Client: The target is N-(5'-phosphoribosyl)anthranilate isomerase from Desulfovibrionaceae.

Its sequence is: MSLLVKVCGMTSKEDATMCEQLGVDFLGFIFHPSSPRNVDAAFARSVKTDGAKKVGVFVKQSATEVIETLKNGQLDFAQLHGGQNEEFCKAVGKERVIKVLWPQKYDSVKEFQADIDRFVPHCTYLLFDAGKSGGGHGIAMEFEVFKDVTIPVPWLLAGGLSAENLREALDTAQPNGVDLNSGVESEPGKKERNKLAAAFAAIGQ

The starting minibinder is: MTREEIDEALAELEATYDSGDPELSAEEEIRVPIEVLEAAGPGSPEYKHARDSLYDKFPFLGPDVIQEIAREAERRVAER

The predicted pose of the binder on its target:
Amino acid sequence: MSLLVKVCGMTSKEDATMCEQLGVDFLGFIFHPSSPRNVDAAFARSVKTDGAKKVGVFVKQSATEVIETLKNGQLDFAQLHGGQNEEFCKAVGKERVIKVLWPQKYDSVKEFQADIDRFVPHCTYLLFDAGKSGGGHGIAMEFEVFKDVTIPVPWLLAGGLSAENLREALDTAQPNGVDLNSGVESEPGKKERNKLAAAFAAIGQ
Amino acid sequence: MTREEIDEALAELEATYDSGDPELSAEEEIRVPIEVLEAAGPGSPEYKHARDSLYDKFPFLGPDVIQEIAREAERRVAER
Repeated sequence: MSLLVKVCGMTSKEDATMCEQLGVDFLGFIFHPSSPRNVDAAFARSVKTDGAKKVGVFVKQSATEVIETLKNGQLDFAQLHGGQNEEFCKAVGKERVIKVLWPQKYDSVKEFQADIDRFVPHCTYLLFDAGKSGGGHGIAMEFEVFKDVTIPVPWLLAGGLSAENLREALDTAQPNGVDLNSGVESEPGKKERNKLAAAFAAIGQ
Repeated sequence: MTREEIDEALAELEATYDSGDPELSAEEEIRVPIEVLEAAGPGSPEYKHARDSLYDKFPFLGPDVIQEIAREAERRVAER
């Protein structure tokens, strides 16, 4: 199966077009006012795609607000990137849910596995936000935790992924897809063509 | 991160705090959980709840920054 590629934080139609030309599977739109990548549903709606799915990213919105934004932005998925629980996921509808978990949040593999199991019935994808904490010892050891858990739904790996760390991250964690954001930018909210191209090339290896 | 860099990041987060809900405050959502991390120490239920709250409410602060806040709290407890 080919690796799924998500590029998050779309703030311009030009960047969305560039990502589609590279073969992106998901385009992310962040609905969080304190983010430098914040957009609104009207912008997301204005971005027309020929094959890529559109993903709205939500933190503090209610389930009703999420559902309304999915409609108004013509979005295919809701990425629930906050403290949303199982009942929230059920209200949105599992077929449209990407639930975010953070490997660093857990004190044990057992605790991590329990949360994976808790959300698997209520989402189509899991997304793991691993952060940028791959300092000099780091990226392979940080991703080793995924060898110790069972994840019975398709899942995406996120957290500062770039051309420089992607191959090792993929080889270690073996996700079904990756989520690219800051690691392919020149500045917050602006994708850089050369970084995107290098990241897509690293994935194709 | 140094203690000073952590304090500056938290001060900026509090200064730019906007929940969109007038019933929520920076004190309740940021300051109190940080104070709990420092007072309770790792392994307690209170510590875990405070840490989870920061991940749940401020994911774009970044899991790296939240981890550094927790490590600094652990150092402060160990120094006592």

Consultant: Every structure, and every gain, loss or neutral result, is a computed estimate rather than a measurement.

Client: The first candidate is Q67M. Binder Gln67, in helix 4, rests against target Gln104. Is the mutation predicted to hurt or help binding?

Consultant: Neither, so the starting design remains the template, the best so far on which each candidate is built. Methionine only grazes target Gln104, which suggests that close packing here matters little.

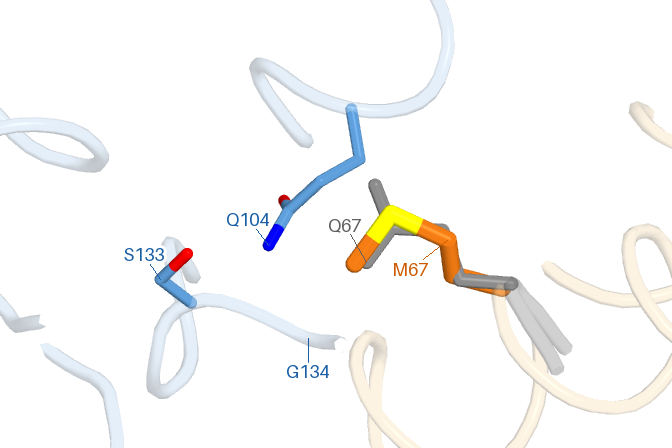
Q67M beside target Gln104, Ser133 and Gly134, with the old side chain gray, the new one orange and target residues blue. Dashes in these pictures mark polar contacts in a single prediction; the text follows the consensus of the predictions, so the two can differ.

Client: Binder Ile6, in helix 1, has no stable contact with the target. Would you label I6V a gain, a loss or neutral for predicted binding?

Consultant: A gain, and it becomes the template. Valine makes no lasting contact either, but binder Pro63 now meets target Gln104. The smaller side chain may act indirectly, by changing how the helices settle.

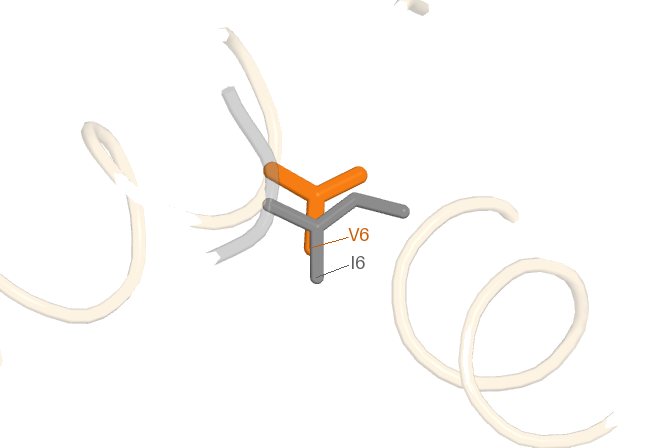
I6V, with no target residue near enough to draw.

Client: Binder Tyr55, in helix 3, lies against target Trp102, Gln104 and Lys105. Would Y55N be expected to bind better or worse than the template?

Consultant: Far worse, with no reliable bound arrangement. Asparagine is probably too small to cover the surface that the aromatic ring covers.

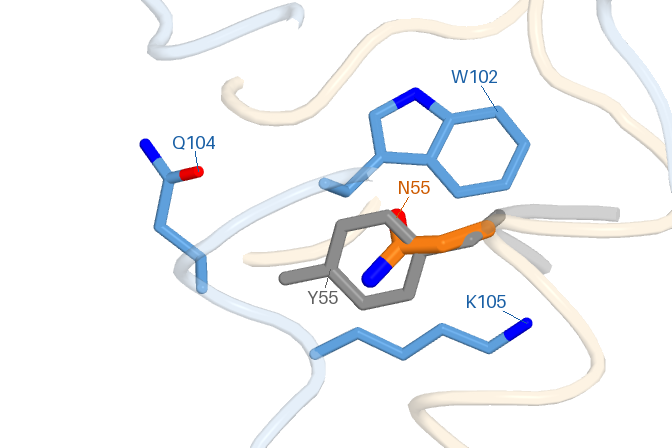
Y55N laid onto the template's pose, with target Trp102, Gln104 and Lys105.

Client: Binder Asp56, in helix 3, touches target Gly83 and forms a salt bridge with target Lys105. Does D56L lose predicted affinity?

Consultant: Yes, a great deal, and the binder's placement becomes uncertain. Leucine is similar in size but uncharged, so it would likely leave the lysine without its partner.

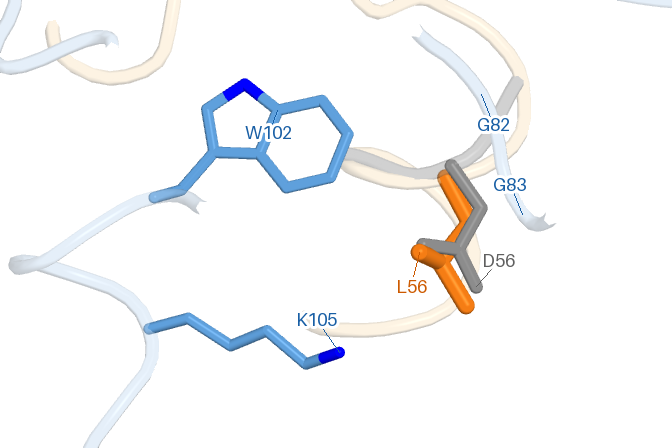
D56L with target Gly82, Gly83, Trp102 and Lys105.

Client: Binder Lys48, in helix 3, hydrogen-bonds to the backbone of target Lys105 and pairs with target Glu111. Does K48R hurt or help modelled binding?

Consultant: It hurts badly, leaving no dependable docking. The positive charge survives, so the trouble may be fitting arginine's broad, flat tip where lysine's compact amine sits.

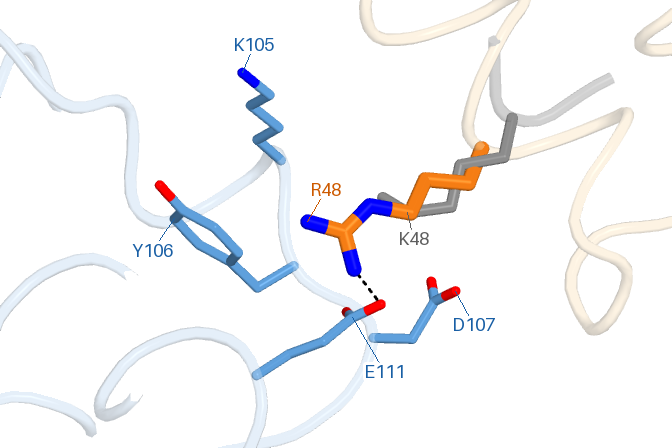
K48R with target Lys105, Tyr106, Asp107 and Glu111.

Client: Binder Pro63, in helix 4, nestles against target Gln104, Asp129 and Gly131. Is P63I a predicted gain, a loss or neutral?

Consultant: A large loss, with no trustworthy complex to inspect. Proline's compact, rigid ring may both fit this spot and shape the start of the helix in a way isoleucine cannot.

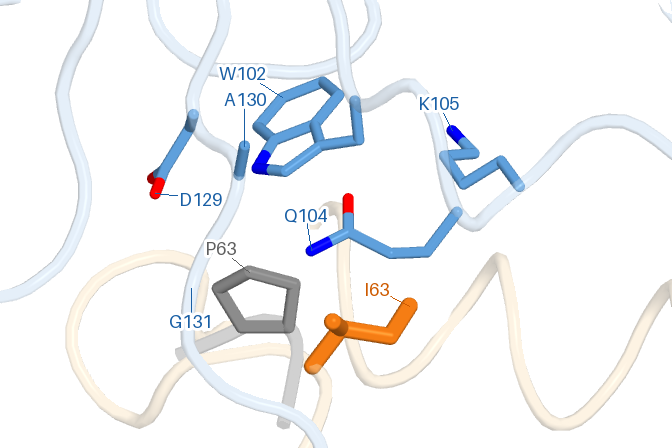
P63I with target Trp102, Gln104, Lys105, Asp129, Ala130 and Gly131.

Client: Binder Glu68, in helix 4, has no persistent target contact. Should we expect E68T to bind better or worse than the template?

Consultant: Worse, by prediction. Threonine finds no steady partner either, while binder Lys48 gains a salt bridge to target Asp107 and loses its backbone bond to target Lys105. Threonine suits helices less well than glutamate, which might shift the interface indirectly.

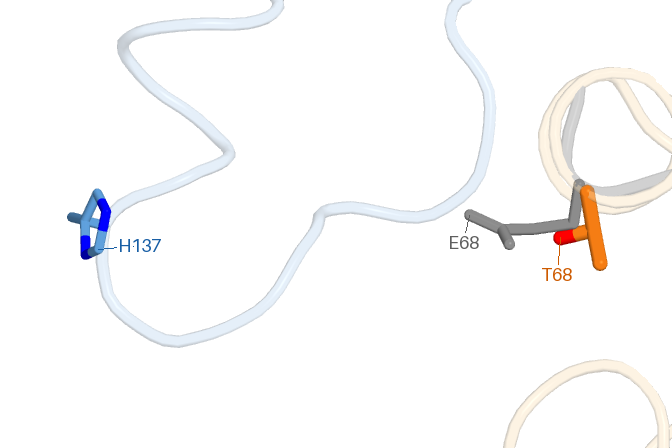
E68T with target His137.

Client: Y55W enlarges the binder ring that lies on target Trp102, Gln104 and Lys105. Does this candidate lose affinity?

Consultant: Yes, predicted affinity falls, though less than with asparagine, and the pose is unreliable. A large aromatic may replace part of tyrosine's packing while fitting the space poorly.

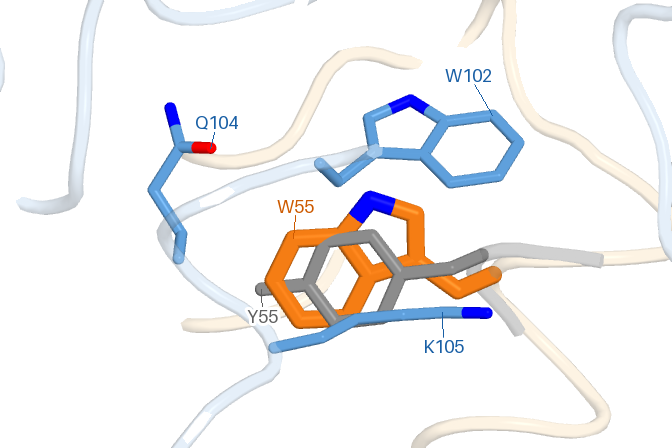
Y55W with target Trp102, Gln104 and Lys105.

Client: Binder Ser19, in helix 1, just brushes target Lys60. Does S19T hurt or help in the predictions?

Consultant: It helps greatly and joins I6V in the template. Thr19 itself holds no steady contact, but binder Glu14 now lies against target Lys60 in a salt bridge, and binder Asp56 gains a backbone-to-backbone hydrogen bond with target Gly83. The extra methyl group may reseat helix 1.

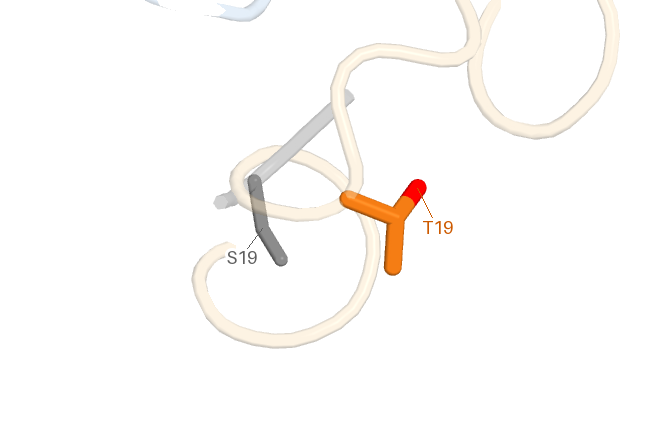
S19T, with the earlier binder laid onto the new pose and no target residue close enough to show.

Client: K48D reverses the charge of the binder lysine that engages target Glu111 and the backbone of target Lys105. Gain, loss or neutral?

Consultant: A large predicted loss, without a credible pose. Aspartate cannot donate that hydrogen bond and would probably repel the glutamate. Since arginine also fares badly, both charge and shape seem to count.

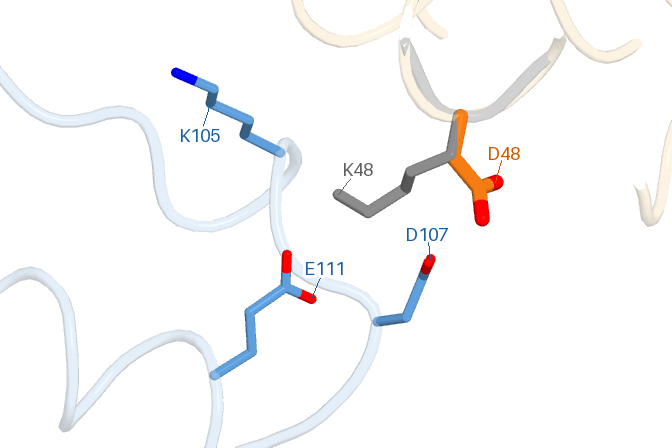
K48D superimposed on the template's pose, with target Lys105, Asp107 and Glu111.

Client: Y55H puts a smaller ring where the binder's tyrosine meets target Trp102, Gln104 and Lys105. Would it bind better or worse than the template?

Consultant: Far worse in the predictions, and its position on the target is unresolved. Histidine is smaller and more polar, so aromatic character alone appears insufficient.

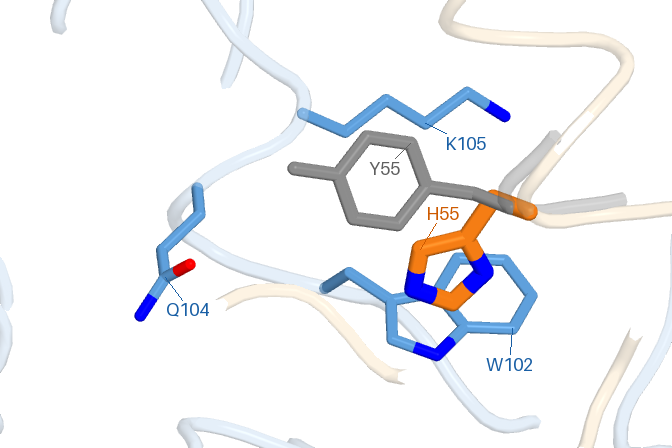
Y55H laid onto the template's pose, with target Trp102, Gln104 and Lys105.

Client: Y55D swaps that same tyrosine, against target Trp102, Gln104 and Lys105, for an acid. Is affinity lost?

Consultant: Yes, computed affinity drops sharply, and no convincing complex forms. Any attraction to the target lysine apparently cannot make up for the ring's broad packing surface.

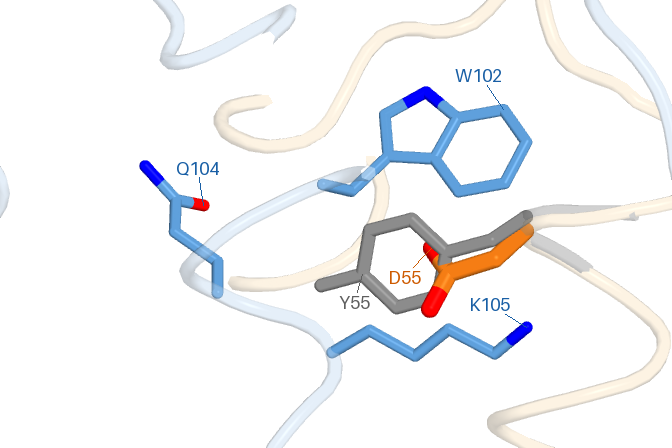
Y55D overlaid on the template's pose, with target Trp102, Gln104 and Lys105.

Client: Binder Asp52, in helix 3, leans on target Lys105 and sits near the like-charged target Glu111. Does D52E hurt or help predicted binding?

Consultant: Neither, so the template stands. Glutamate keeps both the packing and the unfavorable neighbor. Binder Arg51 gains a hydrogen bond to the backbone of target Gln104 as binder Lys48 loses its bond to target Lys105, and these may offset each other.

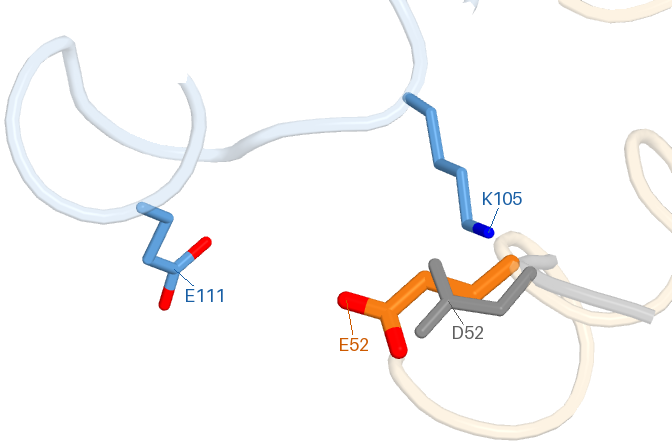
D52E with target Lys105 and Glu111.

Client: P63S replaces the binder proline tucked against target Gln104, Asp129 and Gly131. How would you label its effect on binding?

Consultant: A large predicted loss. Serine only skims those residues and target Trp102. Binder Glu14 also lets go of target Lys60, and binder Asp64 stops packing against target Gly131. With both isoleucine and serine faring poorly, the ring's shape and rigidity probably matter.

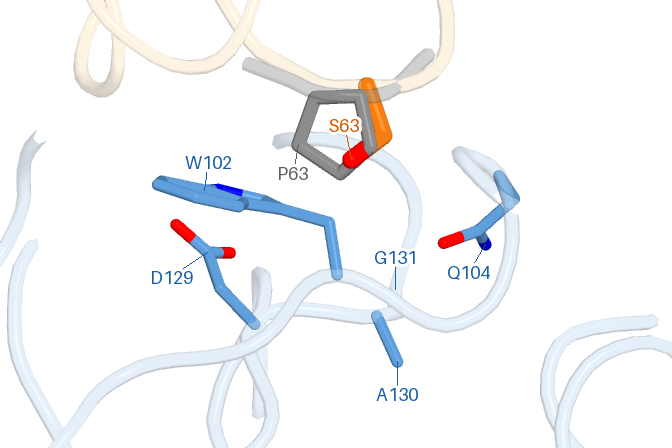
P63S with target Trp102, Gln104, Asp129, Ala130 and Gly131.

Client: In the current template, binder Gln67 both touches and hydrogen-bonds to target Gln104. Would Q67S bind better or worse?

Consultant: About the same, by prediction, and it is not kept. Serine hardly reaches target Gln104, and binder Pro63 loses its packing there too. As with methionine, the glutamine's contacts look dispensable.

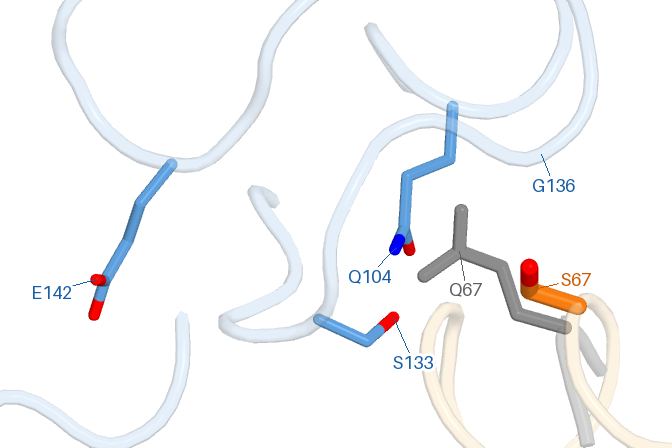
Q67S with target Gln104, Ser133, Gly136 and Glu142.

Client: This candidate combines E29Q and P33M in helix 2, where neither binder Glu29 nor binder Pro33 has a stable target contact. Does it lose affinity?

Consultant: No, it gains predicted affinity, and both mutations enter the template. Neither new residue steadily touches the target. Binder Tyr17 now rests on target Lys60, while target Gln104 loses its packing with binder Pro63 and its hydrogen bond with binder Gln67. Removing a proline may regularize the helix, and removing a charge may also matter, but neither mutation can be credited alone.

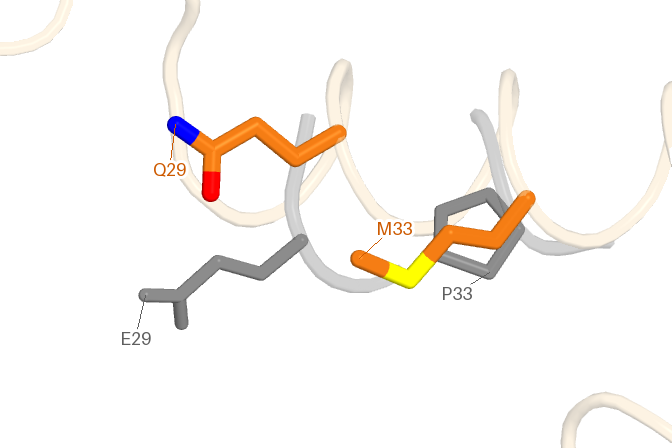
E29Q and P33M, with no target residue near enough to draw.

Client: Binder Arg71, in helix 4, makes no lasting target contact. Is R71K expected to hurt or help binding?

Consultant: Neither, and the template is unchanged. Lysine also finds no steady partner, so the swap probably just preserves a charge outside the interface.

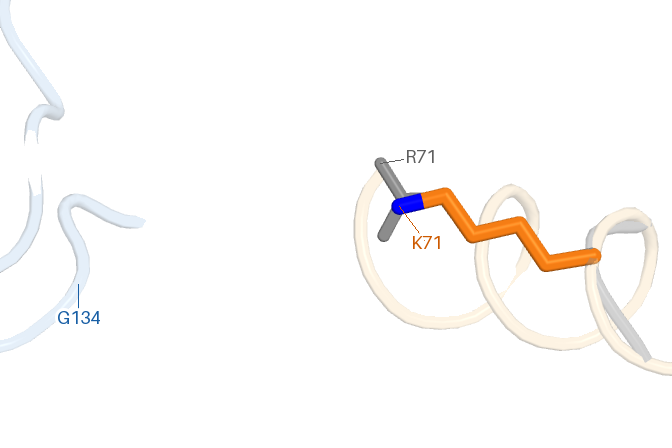
R71K with target Gly134.

Client: Which design is best overall?

Consultant: The one carrying I6V, S19T, E29Q and P33M. It is predicted to bind far better than the starting design, with a confidently modelled interface.

Its sequence is: MTREEVDEALAELEATYDTGDPELSAEEQIRVMIEVLEAAGPGSPEYKHARDSLYDKFPFLGPDVIQEIAREAERRVAER

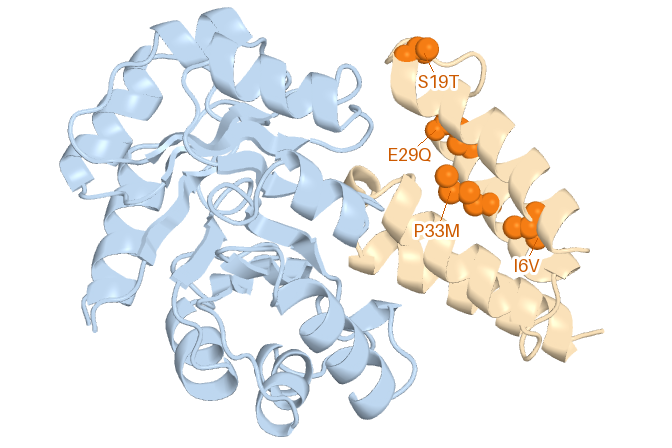
The whole final complex, with the target pale blue, the binder pale orange and side chains that differ from the start as orange spheres.

Client: What does this target want from a binder?

Consultant: The predictions favor an interface centered on binder helix 3. It needs tyrosine at 55 against target Trp102, Gln104 and Lys105, aspartate at 56 for target Gly83 and Lys105, and lysine at 48 for target Asp107, Glu111 and the Lys105 backbone. In helix 4, they favor proline at 63 against target Asp129.

Other modelled contacts surround these, though no mutation tests them directly. Binder Arg51 pairs with target Asp107. Binder Pro59 and Phe60 offer nonpolar surface to target Ile30, His32, Val59 and His81. Binder Glu14, Tyr17 and Asp18 gather acids and a ring around target Lys60, and binder Asp64 hydrogen-bonds to target Gln104 and the Lys132 backbone.

The predictions argue against resizing the binder's Tyr55, making Asp56 hydrophobic, removing the Pro63 ring or replacing Lys48, even with arginine. Binder positions 52, 67 and 71 tolerate the mutations tried, without benefit. All the predicted gains come from mutations with no steady target contact of their own, which favors keeping the anchors and adjusting the helices that support them.